Engineer: The target is a Veg family protein from Clostridia: MSEQVTLIKIKQDIEDCLGRKVLLKTNKGKRKVKVNEGVIQFAYPSVFTVKIINGLDLERTVSYSYSDILTETVELTVCGNPNYIL

The starting design is a 92-residue minibinder: QKPSLSEVRTVLNAMKDDPENLADFILDLIEQGQMSDEVIQLIIDSIRDIFSSKREQYRFLKKLRNKAKRSGSPDMPKLLYYIKKLMKLVSQ

A model of the two together, with the target as the first chain:
Amino acid sequence: MSEQVTLIKIKQDIEDCLGRKVLLKTNKGKRKVKVNEGVIQFAYPSVFTVKIINGLDLERTVSYSYSDILTETVELTVCGNPNYIL
Amino acid sequence: QKPSLSEVRTVLNAMKDDPENLADFILDLIEQGQMSDEVIQLIIDSIRDIFSSKREQYRFLKKLRNKAKRSGSPDMPKLLYYIKKLMKLVSQ
Repeated sequence: MSEQVTLIKIKQDIEDCLGRKVLLKTNKGKRKVKVNEGVIQFAYPSVFTVKIINGLDLERTVSYSYSDILTETVELTVCGNPNYIL
Repeated sequence: QKPSLSEVRTVLNAMKDDPENLADFILDLIEQGQMSDEVIQLIIDSIRDIFSSKREQYRFLKKLRNKAKRSGSPDMPKLLYYIKKLMKLVSQ
């Protein structure tokens, strides 16, 4: 019950932030957390995509499930609001 | 609103290394009514690009079918119909 309610909220937050710039913090489980800047690009019922910004104008898109946020495999922070962690 | 073929291609390419997200996205497309012949072909092309053998391609689709069955979706007949269609197409 609380897991499903939390996933619904996460999905809503991602949908509300379409087109917004975010910091992605990915936990690989080994040791170092990788941090990237990106834009939330597309959202679907189970998955969403982020376009990674690397300053070279190269287009690179990565995908996550909403469960990846729930399990803290990835953390998104909306740029300009450090207290708005998805 | 419906995703363009260009959007679908972009998203499928983003999932090359993540079969679980690919499975979720295919189920999402079916549930959203987005399984045109063109989208189906993009999905087939992606599966063939990601999985090198027909055996692995079919194994992925069996996992997709099991995921659909576990979902409890009210759209189960539609999910199974399109997954069966994908299975038939990869076997060609």

Where do they meet?

Analyst: All structures and binding effects here are computed, not measured. The target site is mostly strand, including F42, V47, T49 and T61 to S65, with Y44, P45 and S46 in a loop and D68 in a helix. The binder presents E7, V11, A14 and M15 from helix 1, and N21, D24, F25, D28 and Q32 from helix 2. Each round mutates the best design so far, the parent.

Engineer: The first round is T10R/F25Y. T10, in helix 1, grazes target F42 and T61, and F25 rests on target Y44 and V47. Is the binder predicted to attach better?

Analyst: No, far less well. No reliable bound structure emerges, so there are no new contacts to show which mutation is responsible.

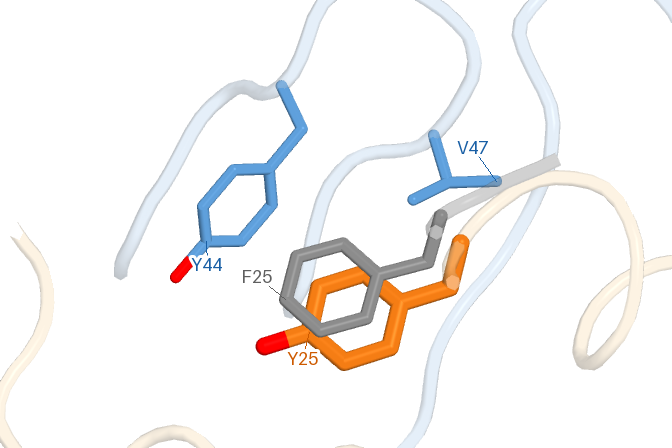
F25Y beside target Y44 and V47, with the old side chain gray, the new one orange and target residues blue. Dashes in these pictures mark polar contacts in a single prediction; the text follows the consensus of the predictions, so the two can differ.

Engineer: In T10I/V11T/M15A, besides T10's light contacts, V11 sits against target F42, Y44 and T49, and M15 against V47 and S63. What happens to predicted affinity?

Analyst: It falls sharply, and the binder's placement becomes uncertain. Lost hydrophobic surface at 11 and 15 is one possibility, but the contacts don't settle it.

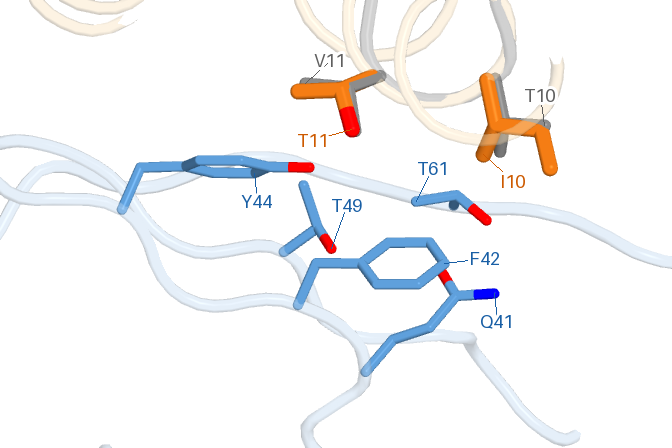
V11T and T10I laid onto the parent's pose, near target F42, Y44, T49 and T61.

Engineer: D24 touches target S46, and Q32 touches target P45. Would D24Q/Q32W disrupt binding?

Analyst: Yes, severely in the prediction, with no dependable pose. Tryptophan may be too bulky beside the target loop, though its effect can't be separated from that of D24Q.

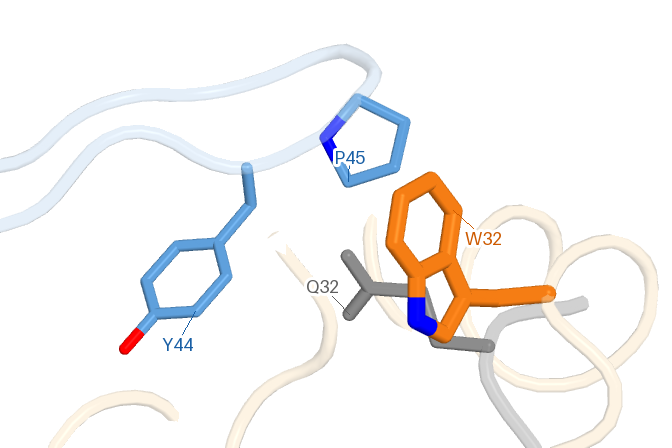
Q32W with target Y44 and P45.

Engineer: D24R/D28Y/Q32F changes those two positions plus D28, which lies against target Y44, P45 and S46 and hydrogen bonds to the S46 side chain and backbone. Does it bind more poorly than the parent?

Analyst: Yes, predicted binding is far poorer, and the complex is unresolved. A tyrosine probably cannot reproduce the hydrogen bonds of a compact carboxylate.

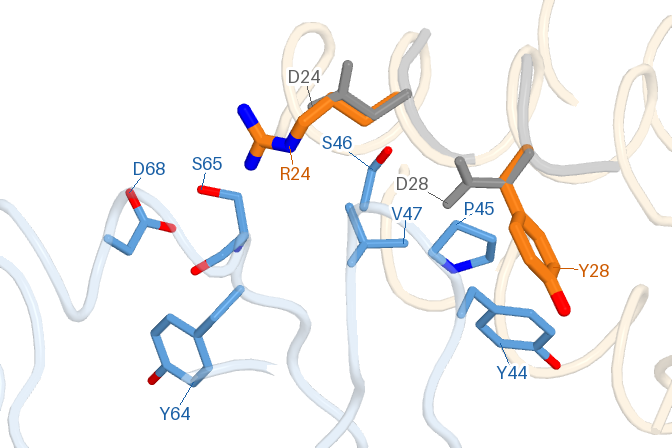
D28Y and D24R laid onto the parent's pose, near target Y44, P45, S46 and D68.

Engineer: Next is V11T/M15A/D18K. V11 contacts target F42, Y44 and T49, M15 contacts target V47 and S63, and D18, in a binder loop, has no steady partner. Does the binder attach better?

Analyst: Yes, it is predicted to attach better, and this becomes the parent. T11, similar in shape to valine, stays against target Y44 and T49 and adds a hydrogen bond to Y44. A15 only brushes target S63, while K18 hydrogen bonds to that residue's backbone. The binder's A14 backbone also bonds to S63, and E7 and T10 settle against target Y44 and T61 respectively. The added hydrogen bonds plausibly help. Since V11T/M15A fares badly alongside T10I, the accompanying mutation matters.

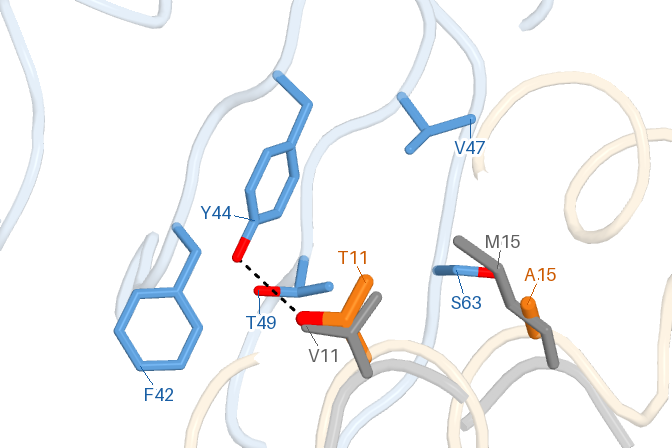
V11T and M15A with target F42, Y44, V47, T49 and S63.

Engineer: E7 now lies against target F42 and Y44, hydrogen bonding to Y44. A15 brushes target S63, and Q32 meets P45. What does E7D/A15M/Q32F do to affinity?

Analyst: It greatly lowers predicted affinity. D7 scarcely reaches target Y44, although M15 regains V47 and S63, F32 keeps P45, and binder P3 gains Y44. Aspartate is one carbon shorter than glutamate, likely too short to hold the hydrogen bond.

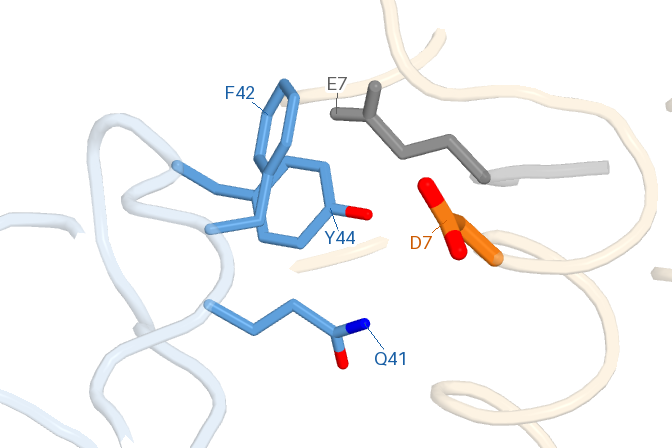
E7D with target Q41, F42 and Y44.

Engineer: Take E7K/A14F/F25L. E7 bonds to target Y44, A14 nestles against target T61 and V62, and F25 covers Y44 and V47. Would it disrupt binding?

Analyst: Yes, modelled binding is badly disrupted, with no trustworthy pose. A14 sits close enough to the target strand for a backbone hydrogen bond, so a phenyl ring may not fit, though the other mutations could also hurt.

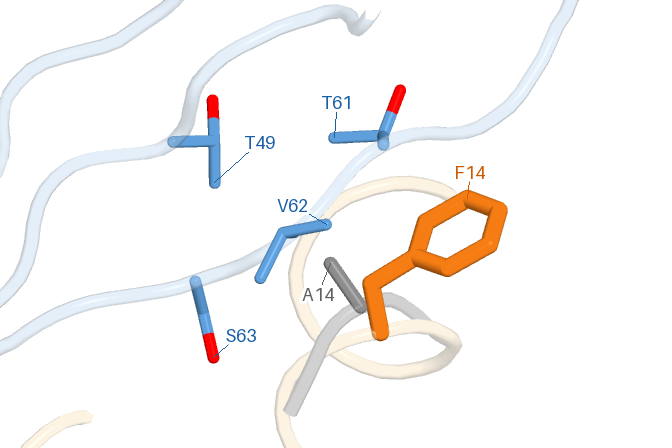
A14F with target T49, T61, V62 and S63.

Engineer: E7P/F25A replaces two residues that both touch target Y44. Is this variant a weaker binder than the parent?

Analyst: Yes, it is expected to be far weaker, and it cannot be placed reliably. Proline may distort helix 1, and alanine removes the ring that covers target Y44 and V47.

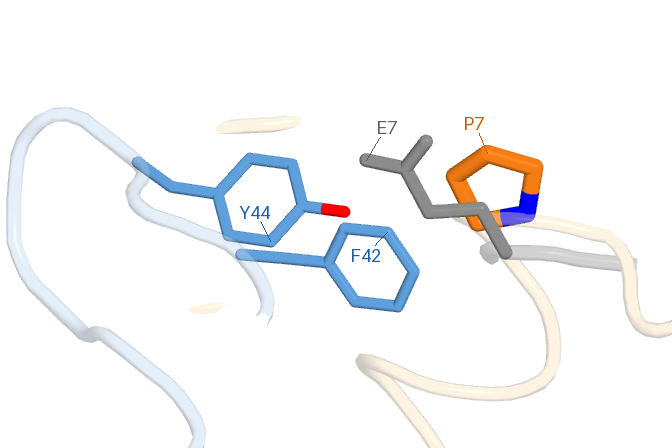
E7P laid onto the parent's pose, near target F42 and Y44.

Engineer: In P3V/E7F/A15R, the binder's loop residue P3 skims target Y44, E7 bonds to it, and A15 skims target S63. Does attachment improve?

Analyst: No, predicted attachment is much worse, without a clear bound arrangement. Phenylalanine cannot supply the hydrogen bond at 7, and arginine may crowd the target strand.

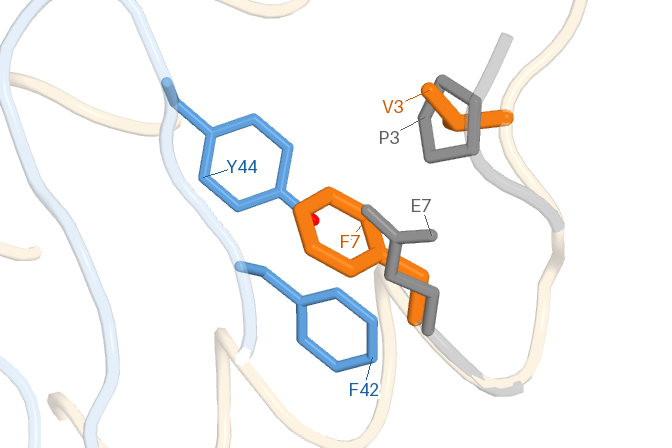
E7F and P3V laid onto the parent's pose, near target F42 and Y44.

Engineer: T10 rests on target T61, and Q32 on target P45. Tell me what T10I/Q32M does to affinity.

Analyst: It raises predicted affinity, and both mutations enter the parent. I10 spans target F42 and T61, M32 spans Y44 and P45, and binder P3 gains contact with Y44. Both mutations put nonpolar side chains beside aromatic rings, probably burying more hydrophobic surface, but neither earns the credit alone. All three mutations from the second round are now present, so their effect evidently depends on context.

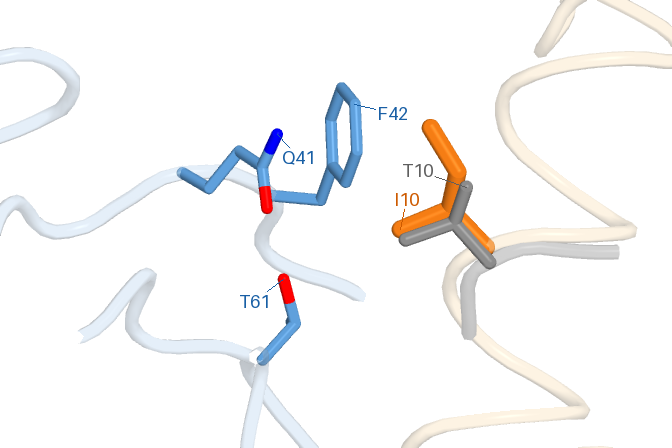
T10I with target Q41, F42 and T61.

Engineer: A14 fits against target T61 and V62, F25 covers target Y44 and V47, and D28 bonds to S46. Would A14I/F25M/D28N disrupt binding?

Analyst: Yes, the predicted loss is large, and no pose is convincing. Added bulk at 14, the missing ring at 25 and the missing carboxylate at 28 could each contribute.

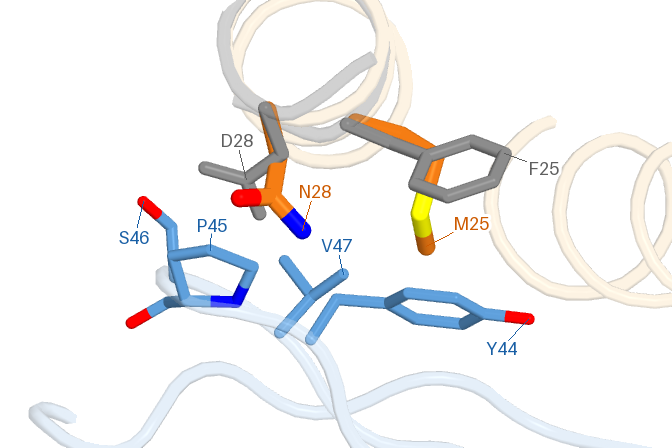
D28N and F25M laid onto the parent's pose, near target Y44, P45, S46 and V47.

Engineer: Now I10F/K18Y/F25L. I10 touches target F42 and T61, K18 bonds to the target S63 backbone, and F25 sits on Y44 and V47. Does it bind more poorly than the parent?

Analyst: Yes, far more poorly in the model. F10 just grazes target T61, Y18 has no stable contact, and L25 keeps Y44 but loses V47. Binder E7 and A14 lose their hydrogen bonds to target Y44 and S63. Binder Q1 and P3 now reach target F42, which suggests that helix 1 shifts out of position.

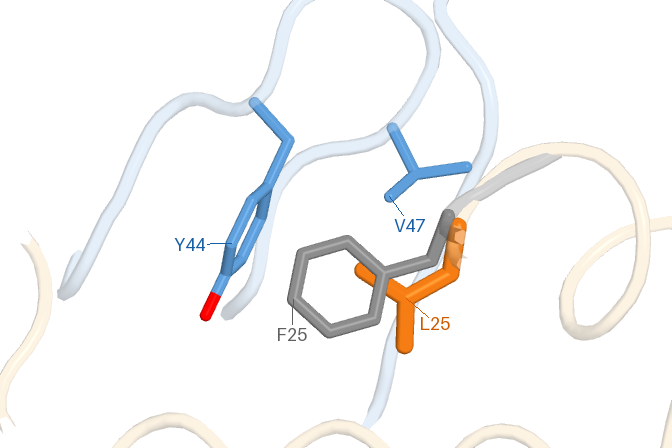
F25L with target Y44 and V47.

Engineer: With I10N/A15M/D28F, the old contacts are I10 on target F42 and T61, A15 lightly on S63, and D28 on P45 and S46. Does the binder attach better?

Analyst: No, it is predicted to attach far less well. N10 makes no lasting contact, M15 reaches target V47 and S63, and F28 lies on Y44 and P45 without bonding to S46. Binder T11 also loses target T49. The new packing apparently cannot replace the isoleucine's contacts and the aspartate's hydrogen bonds.

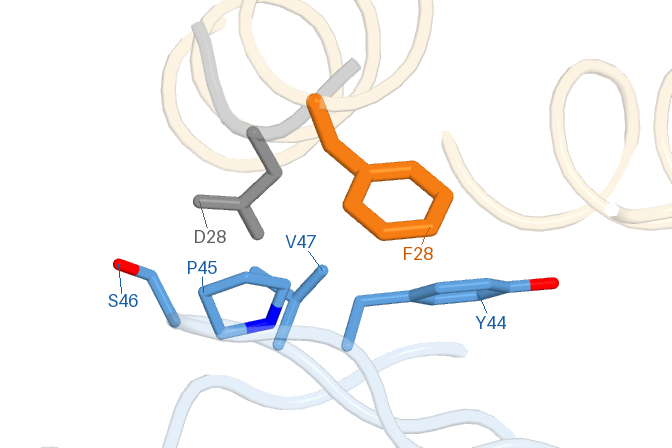
D28F with target Y44, P45, S46 and V47.

Engineer: T11 bonds to target Y44 and touches T49, A14 adjoins target T61 and V62, and M32 lies over Y44 and P45. What does T11M/A14N/M32Y do to affinity?

Analyst: It lowers computed affinity steeply and leaves the pose uncertain. All three side chains grow and the hydroxyl at 11 disappears, so crowding and a lost hydrogen bond are plausible causes.

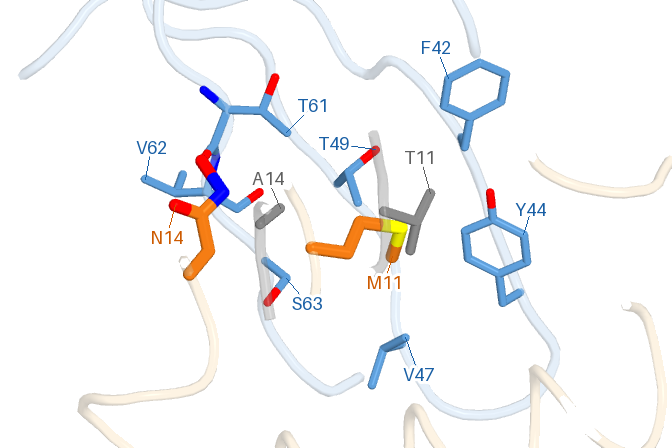
T11M and A14N with target Y44, T49, T61, V62 and S63.

Engineer: Consider I10M/N21D/F25M. N21 touches target V47 and bonds to both the backbone and side chain of S63, while I10 covers target F42 and T61, and F25 covers Y44 and V47. Would it disrupt binding?

Analyst: Yes, heavily in the prediction. D21 keeps target V47 and the S63 side chain, but loses the backbone bond and puts negative charge near target D68. M10 has no steady contact, M25 loses V47, and binder E7 and A14 lose their hydrogen bonds. Aspartate lacks asparagine's donor group and may be repelled by D68, probably compounding the lost packing.

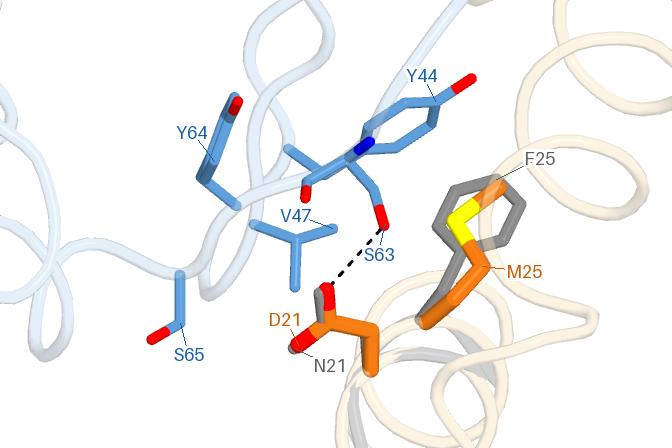
N21D and F25M with target Y44, V47 and S63.

Engineer: In E7Q/D24L/I50V, E7 touches target F42 and bonds to Y44, D24 touches target S46, and the binder's I50, in helix 3, has no steady target contact. Is this a poorer binder than the parent?

Analyst: No, it is predicted to bind more strongly and becomes the parent. Q7 keeps the glutamate's contacts, L24 covers target S46 and V47, and V50 stays off the interface. K18 trades its S63 bond for a salt bridge with target D68. D28 gains contact with target Y44 and a bond to the V47 backbone, while binder P3 loses Y44. Leucine likely suits the nonpolar V47, and removing two negative charges may help, but no mutation is isolated.

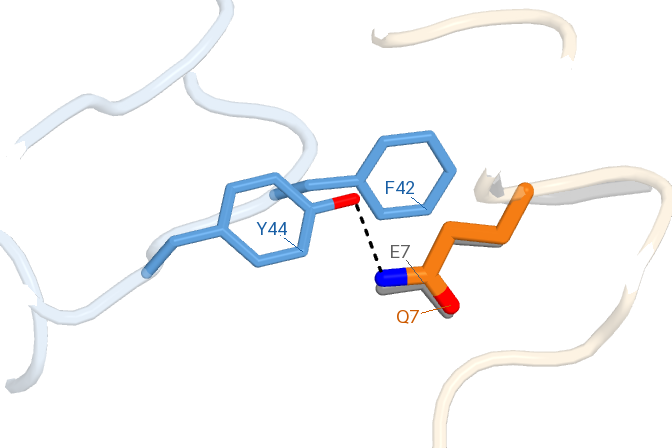
E7Q with target F42 and Y44.

Engineer: A14 sits against target T61 and V62, L24 against S46 and V47, and F25 against Y44 and V47. Does A14S/L24M/F25Y attach better?

Analyst: No, predicted attachment is far weaker. S14 bonds to target S63 but loses T61, M24 exchanges V47 for S65, and Y25 bonds to Y44 but also leaves V47. Binder Q7 loses target Y44, and N21 loses its S63 backbone bond. The new hydrogen bonds seem to come at the cost of existing ones and of covering V47.

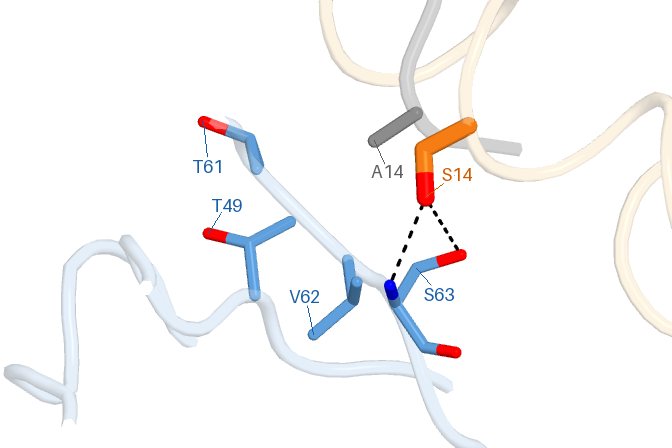
A14S with target T49, T61, V62 and S63.

Engineer: N21 bonds to target S63, and D28 to the target S46 side chain and the S46 and V47 backbone. What does N21D/D28Q do to affinity?

Analyst: Expected affinity drops a long way, with no credible pose. The amide and carboxylate effectively change places, which probably removes a donor needed at 21 and a short, charged acceptor needed at 28.

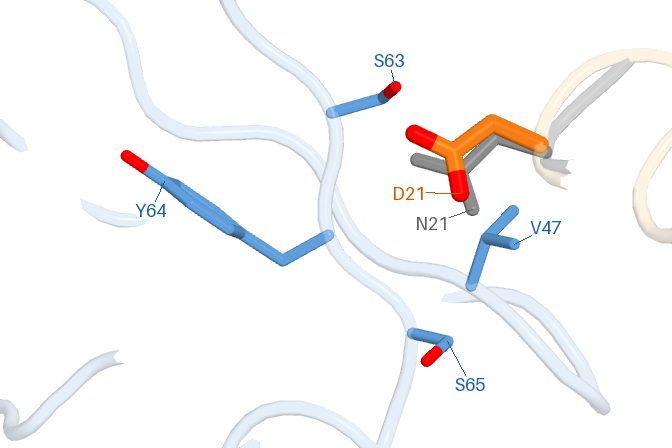
N21D laid onto the parent's pose, near target V47, S63, Y64 and S65.

Engineer: Q7 bonds to target Y44, F25 rests on Y44 and V47, and D28 bonds to target S46 and V47. Would Q7M/F25W/D28N disrupt binding?

Analyst: Yes, predicted binding suffers greatly, and the binder has no well-defined position. Methionine cannot keep glutamine's hydrogen bond, tryptophan may be too large, and asparagine may suit the target backbone less well. Their shares are unknown.

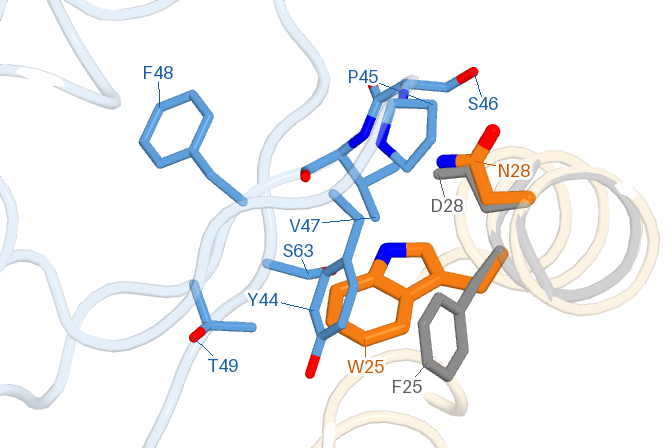
D28N and F25W laid onto the parent's pose, near target Y44, P45, S46 and V47.

Engineer: Which design comes out best?

Analyst: The one from the E7Q/D24L/I50V round, predicted to bind far better than the start. It carries E7Q/T10I/V11T/M15A/D18K/D24L/Q32M/I50V: QKPSLSQVRITLNAAKDKPENLALFILDLIEMGQMSDEVIQLIIDSIRDVFSSKREQYRFLKKLRNKAKRSGSPDMPKLLYYIKKLMKLVSQ

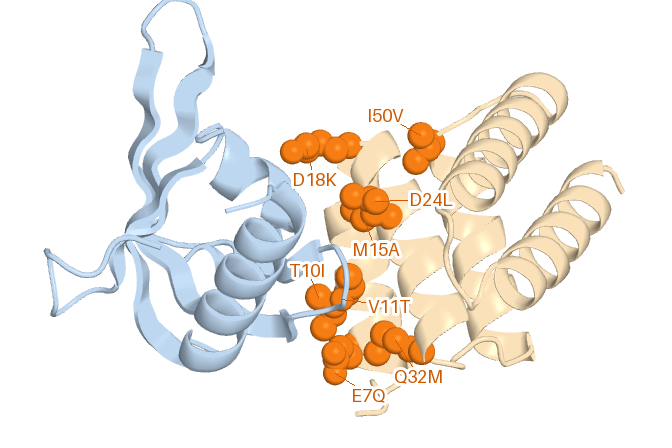
The final complex, with the target pale blue, the binder pale orange and side chains that differ from the start as orange spheres.

Engineer: What does this target want from a binder?

Analyst: The predictions favor nonpolar cover over target F42, Y44, P45 and V47, with hydrogen bonds to Y44, S46 and S63. On binder helix 1, that means a long polar side chain such as glutamine or glutamate at 7, isoleucine at 10, threonine at 11, and small alanines at 14 and 15 against the target strand. Lysine at 18 can pair with target D68.

On helix 2, they favor asparagine at 21 for target S63, phenylalanine at 25 across Y44 and V47, and aspartate at 28 for S46 and the adjoining backbone, flanked by leucine at 24 and methionine at 32.

They disfavor variants that shorten 7, enlarge 14, put negative charge at 21, replace F25 or D28, or put an aromatic ring at 32. Every round changes several residues together, so each of these preferences is an inference from combinations.